Swapping side chains on a minibinder for a head decoration protein

The target is the head decoration protein from a Parcubacteria group bacterium.

Target sequence: MALECILVYETEMPVPFTVGNTSAIPKGSILTLSDPMTVAITTGDTDVVAGIAAEEKIASDGKTKIAVYRRGIFKGFAGAGGVVAGNALITDTATGAANELAAADINSENIVGRALETALDTESFLFELMPFTVNLA

Starting binder: MSPEEERRFLRRARGRTIEQLRRFLRTAERVAQSPEFMPSEEQRENTARAYELALEALREKEAQ

The predicted pose of the binder on its target:
């Protein structure tokens, strides 16, 4: 299932990040910071969040950089357990198949942003992209 | 939540399965107990209200 986060309101211009030549990154994918100023598709909620892909990277297309949103209001999709307006959000990509979002909890460190609407499992909802890492324990 | 938002949310909750509603209720409970991720009274109130509405939908489904 190919889900993408869709920009609804651009609050900041996207910023270029380095990308691996062999990476395949659909537009609207949630990205991890895999190396200094370098992004890849996130593998789960243990990955530091860099942002959301503003453009597609096709494997071996010669691109060395892609534009990445660091902020903005996006439409995303709630994973298992849904989300409540105001929640801090984590990626719910345990299977690696979808760019779904879940409510963060006390053990969550890698925050994507904050829900602006309450959504049930599989529903779309607006959220604010504001990536940061929290070390609470 | 406004009354209009509550009506829409309840309608959507009635369209979910028992398992989806149970997962949502667990999420709402967990969020309510995570002060780092519930920074305002408004967010806490929204969580409590969403919980009540999802529980109402769940009870309706379990009674059928």

All structures and binding outcomes described here came from a model, and none was measured.

The first mutant changed binder phenylalanine 37 to leucine, and predicted binding was essentially unchanged. The ring had rested against target Ala88, Ala104, Asp105 and Leu136. The mutant could not be placed reliably, so the leucine's contacts were unknown. The starting design remained the parent.

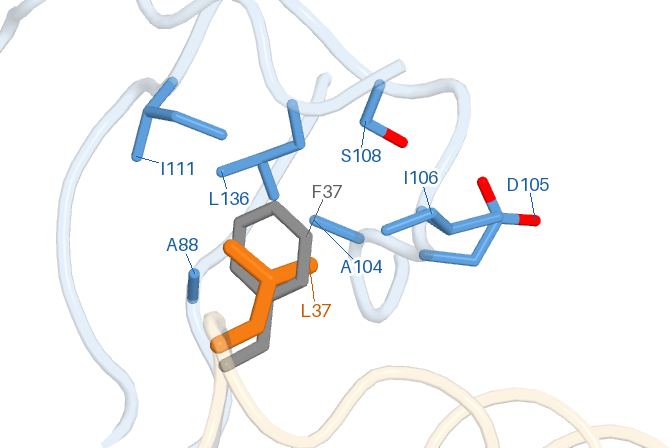
Phenylalanine 37 to leucine near target Ala88, Ala104, Asp105 and Leu136, with the old side chain gray, the new one orange and the target blue. Each close-up shows one of several predicted models, with close polar atoms joined by dashes; the text goes by what most predictions agree on, which may be fewer bonds.

Swapping binder threonine 27 to asparagine and proline 39 to leucine improved predicted binding. On the second helix, Thr27 had hydrogen-bonded to the backbone of target Gly81. Asn27 also reached the Gly82 backbone, bonded to target Asn87 through its own backbone and lay against Ala103. An amide suits a glycine-rich loop, whose backbone is exposed. Leu39 only grazed target Ala85 and Gly86, though neither swap was tested alone. This mutant became the parent.

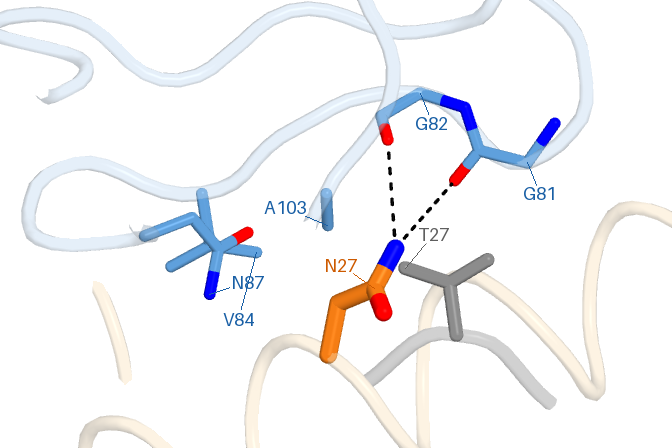
Threonine 27 to asparagine, with target Gly81, Gly82, Asn87 and Ala103.

Binder arginine 23 to histidine, together with phenylalanine 37 to tyrosine, was predicted to be very harmful. In this parent, Arg23 lay against target Gly81 and Phe37 against Gly86 and Arg114. Histidine has less reach and tyrosine adds a hydroxyl, but without a dependable pose the cause stayed open.

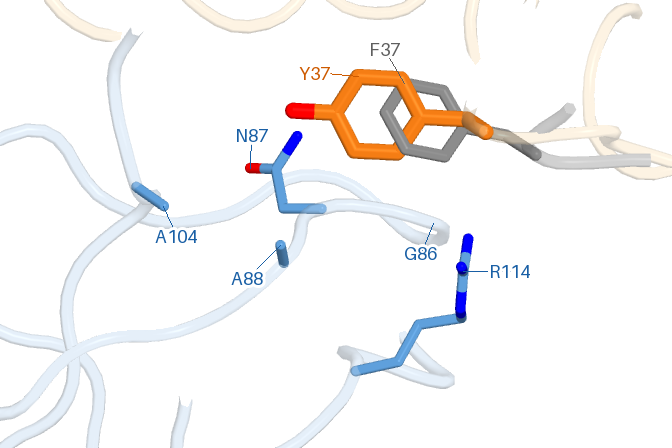
Phenylalanine 37 to tyrosine, with target Gly86, Ala104 and Arg114.

Computed binding went down sharply with binder phenylalanine 9 to methionine and arginine 30 to lysine. Phe9, on the first helix, had covered target Leu120, and Arg30 had leaned on Asp105. The new pose was uncertain. Keeping hydrophobicity and charge was apparently not enough, perhaps because a flat ring or guanidinium group mattered.

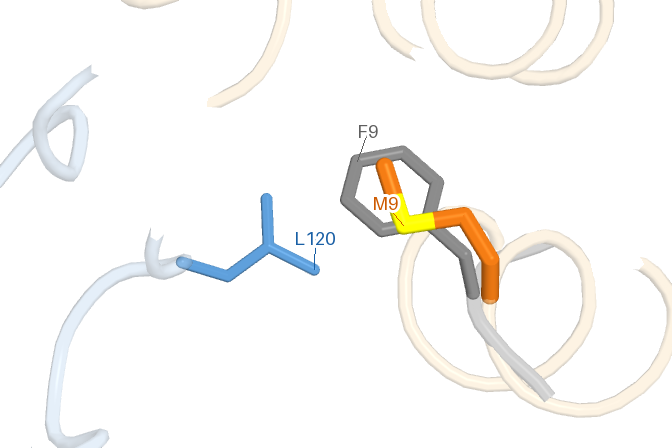
Phenylalanine 9 to methionine beside target Leu120, overlaid on the parent's pose.

A lone swap of binder valine 31 to asparagine reduced predicted binding. Val31, on the second helix, had nestled against target Val84, Gly86 and Asn87. No trustworthy pose emerged, but a short amide plausibly made a poor partner for the hydrophobic Val84.

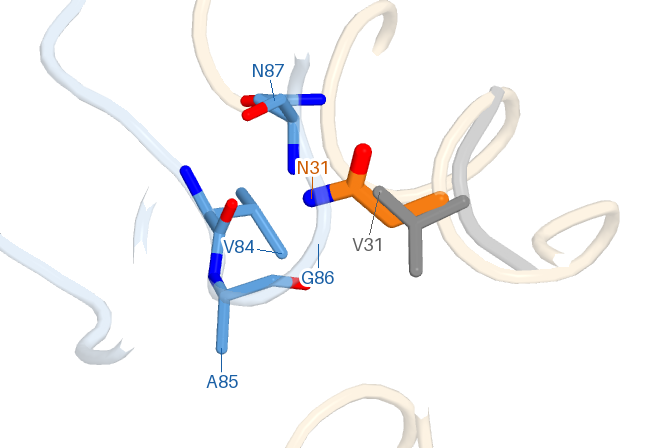
Valine 31 to asparagine near target Val84, Gly86 and Asn87, overlaid on the parent's pose.

Changing binder arginine 16 to tyrosine was predicted to destabilize the complex. From the loop between the first two helices, Arg16 had touched target Leu120, hydrogen-bonded to the Asp121 backbone and formed salt bridges with Asp121 and Glu123. The tyrosine's position was unresolved, but a neutral ring cannot replace those charge pairs.

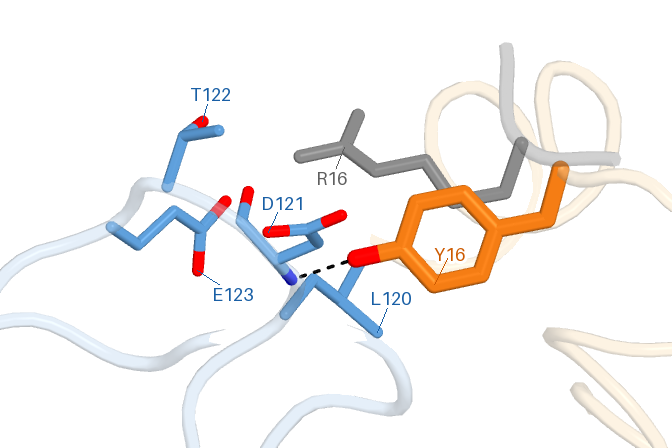
Arginine 16 to tyrosine, with target Leu120, Asp121 and Glu123.

A mutant combining binder phenylalanine 9 to alanine, arginine 16 to lysine and valine 31 to alanine was far less likely to bind, by the model. It had no reliable pose. Lysine kept the positive charge, while the alanines removed side-chain bulk that had covered target Leu120 and Val84, a likely but unproven cause.

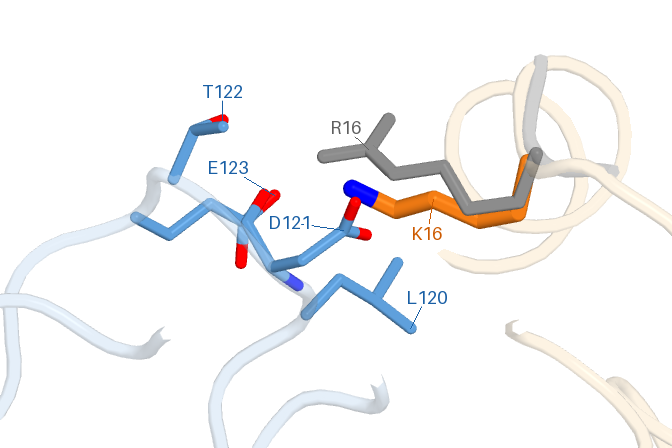
Arginine 16 to lysine near target Asp121 and Glu123, overlaid on the parent's pose.

Pairing binder valine 31 to asparagine with leucine 39 to tyrosine lowered computed binding, and the pose was again doubtful. Leu39 had hardly touched the target, and Asn31 alone had given a similar result, so losing the valine's fit against target Val84 may have been enough.

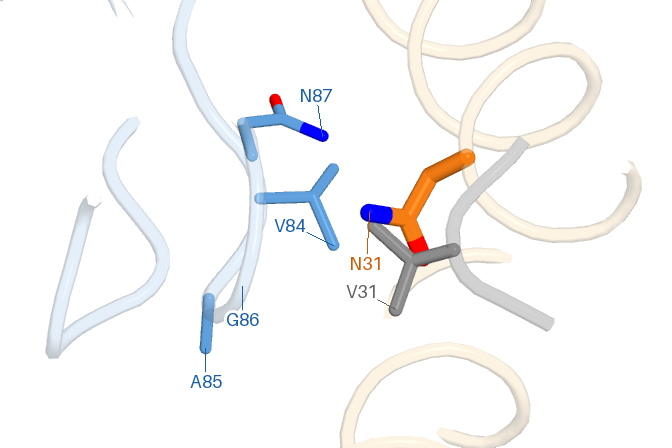
Valine 31 to asparagine, with target Val84, Gly86 and Asn87.

Binder arginine 16 to lysine, asparagine 27 to serine and valine 31 to glutamine were together predicted to be harmless. The binder shifted. Lys16 kept the salt bridge to target Glu123 and the hydrogen bond to the Asp121 backbone. Ser27 merely touched target Gly81, but Gln31 hydrogen-bonded to Asn87 and lay against Ala103, taking over former partners of Asn27. Binder Arg23 also gained a salt bridge to target Asp121. Position 31 could therefore be polar in this combination, perhaps because glutamine reaches farther than asparagine. The parent was retained.

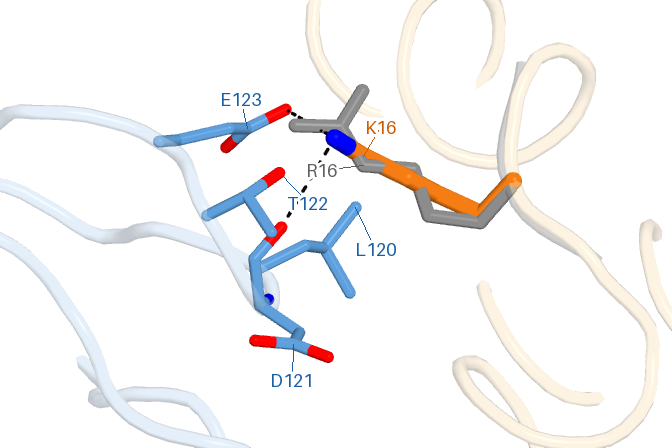
Arginine 16 to lysine near target Asp121 and Glu123, with the parent overlaid on the new pose.

Predicted binding was greatly reduced by binder phenylalanine 24 to tyrosine plus asparagine 27 to histidine. Phe24, on the second helix, had sat against target Val84, Thr118 and Leu120. A hydroxyl may have been costly on that largely nonpolar patch, or histidine may have crowded the glycine loop. The uncertain pose could not distinguish these explanations.

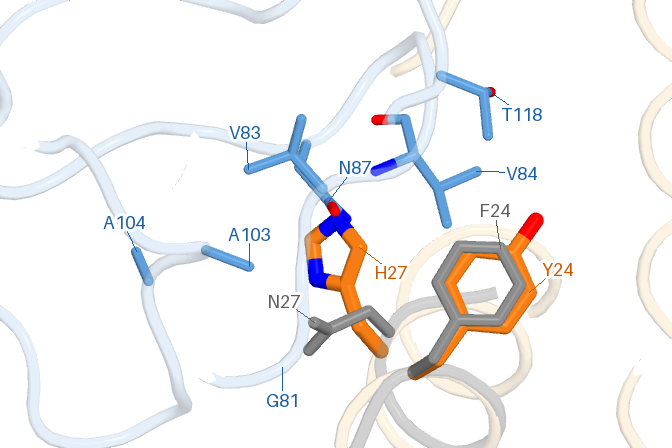
Phenylalanine 24 to tyrosine and asparagine 27 to histidine near target Gly81, Val84 and Thr118, overlaid on the parent's pose.

Binder phenylalanine 37 to leucine, now made alongside Asn27 and Leu39, was predicted to be helpful. Leu37 kept the contact with target Gly86 and gave up Arg114, while binder Phe24 gained a backbone-to-backbone hydrogen bond with target Gly81. The smaller side chain may have let the second helix settle against the target. A swap that was neutral in one background could thus matter in another. This mutant became the parent.

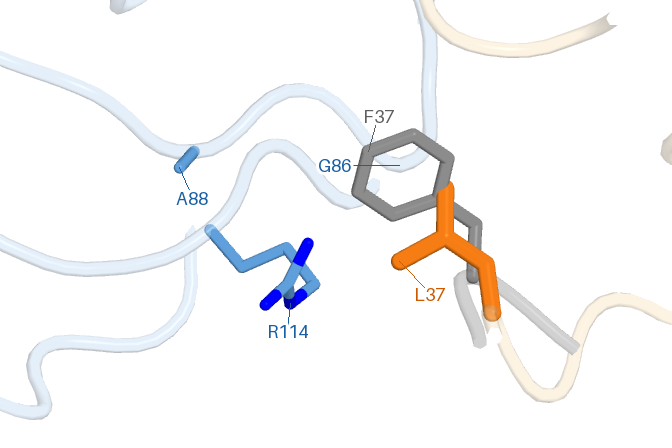
Phenylalanine 37 to leucine, with target Gly86, Ala88 and Arg114.

On the new parent, binder valine 31 to asparagine was predicted to destabilize the complex severely. No convincing pose replaced the one in which valine met target Val84, Gly86 and Asn87, again suggesting that the short amide fitted poorly there.

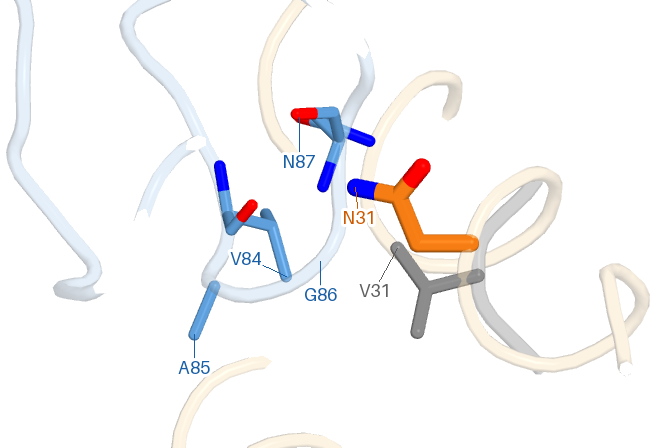
Valine 31 to asparagine beside target Val84 and Asn87, overlaid on the parent's pose.

Computed binding also fell steeply when binder valine 31 to asparagine came with glutamine 43 to glutamate. Gln43, on the third helix, had no lasting target contact in the parent, and the mutant's placement was unreliable. Asn31 alone could account for the drop.

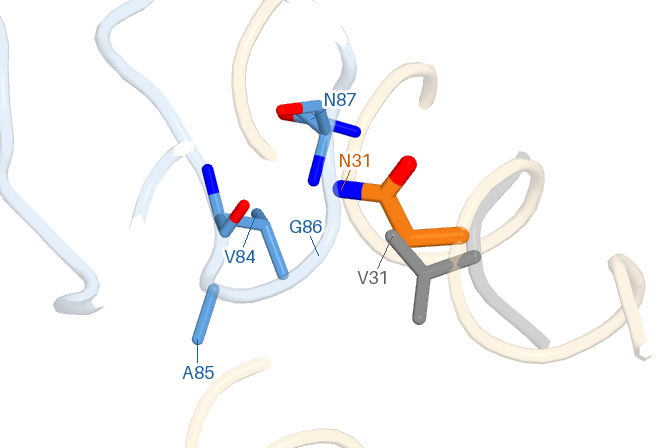
Valine 31 to asparagine near target Val84 and Gly86, overlaid on the parent's pose.

With binder methionine 38 to proline, glutamine 43 to glutamate and alanine 50 to isoleucine, predicted binding was greatly improved. Positions 38 and 43 had no persistent target contact before or after. Ile50, on the third helix, reached target Thr118, which alanine had not, while binder Thr47 left target Val84. Added nonpolar packing may have helped, as may a loop stiffened by proline, but no swap could be credited alone. This mutant became the parent.

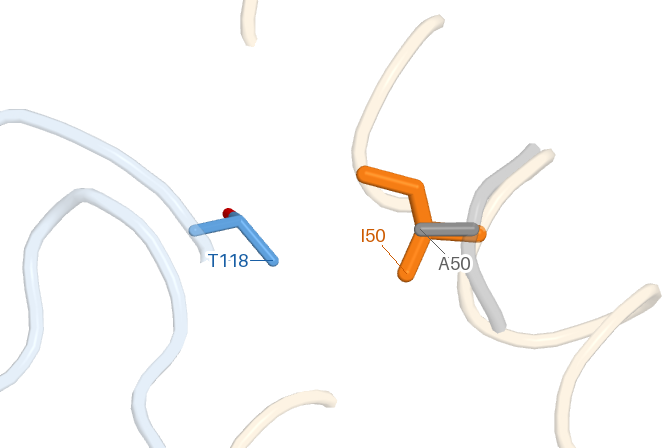
Alanine 50 to isoleucine, with target Thr118.

Binder phenylalanine 9 to methionine with leucine 37 to tyrosine made the design much less likely to bind, by the model. Met9 still touched target Leu120, and Tyr37 touched Gly86 and Arg114. Some contacts appeared elsewhere, but binder Arg16 lost its packing against target Leu120 and its hydrogen bonds to Thr122 and the Asp121 backbone. That loosened grip may explain the decline.

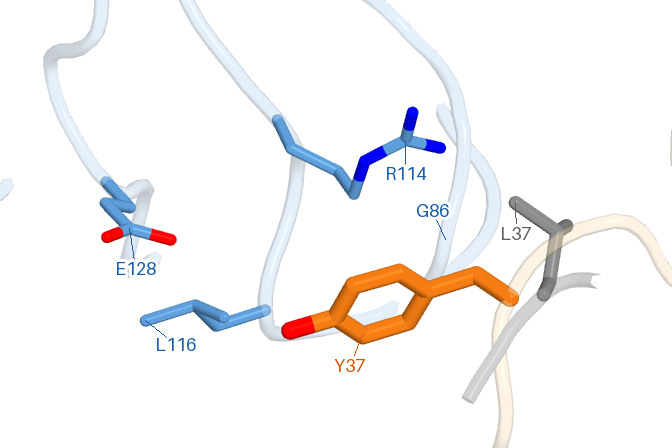
Leucine 37 to tyrosine, with target Gly86 and Arg114.

Swapping binder arginine 16 to tryptophan and arginine 30 to valine was predicted to be very harmful. Arg16 had bridged target Asp121 and Glu123, while Arg30 had hydrogen-bonded to the Ala104 backbone and rested on Asp105. The pose was unclear, but both swaps removed positive charge beside acidic target residues.

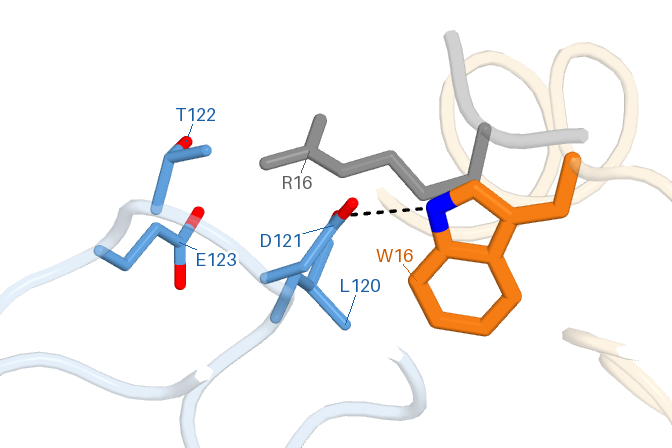
Arginine 16 to tryptophan, with target Asp121, Thr122 and Glu123.

The best design overall carried binder Asn27, Leu37, Pro38, Leu39, Glu43 and Ile50. Its predicted binding was far better than the starting design's, and its interface was modelled with confidence.

Final binder: MSPEEERRFLRRARGRTIEQLRRFLRNAERVAQSPELPLSEEERENTARIYELALEALREKEAQ

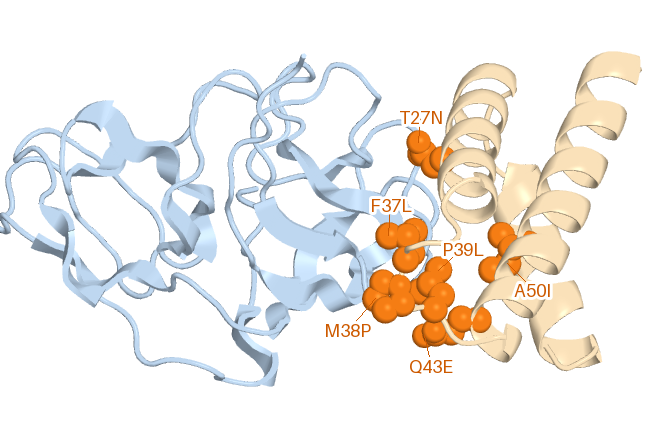
The final complex, with the target pale blue, the binder pale orange and side chains that differ from the start as orange spheres.

The predictions favor nonpolar cover for target Val84, Thr118 and Leu120, supplied by binder Phe9, Phe24, Val31 and Ile50. They favor positive side chains at binder positions 12 and 16, facing the acidic patch of target Asp121 and Glu123, along with Arg30 beside target Asp105. The target's Gly81 and Gly82 loop suits a compact hydrogen-bonding partner such as binder Asn27, with binder Arg23 alongside, and target Gly86 suits leucine at binder position 37.

On the binder, the predictions argue against asparagine at 31 and aromatic rings at 16. Methionine at 9, tyrosine at 24 or 37, histidine at 23 or 27, and replacements for Arg30 also warrant caution, although each was tried only in company with another swap.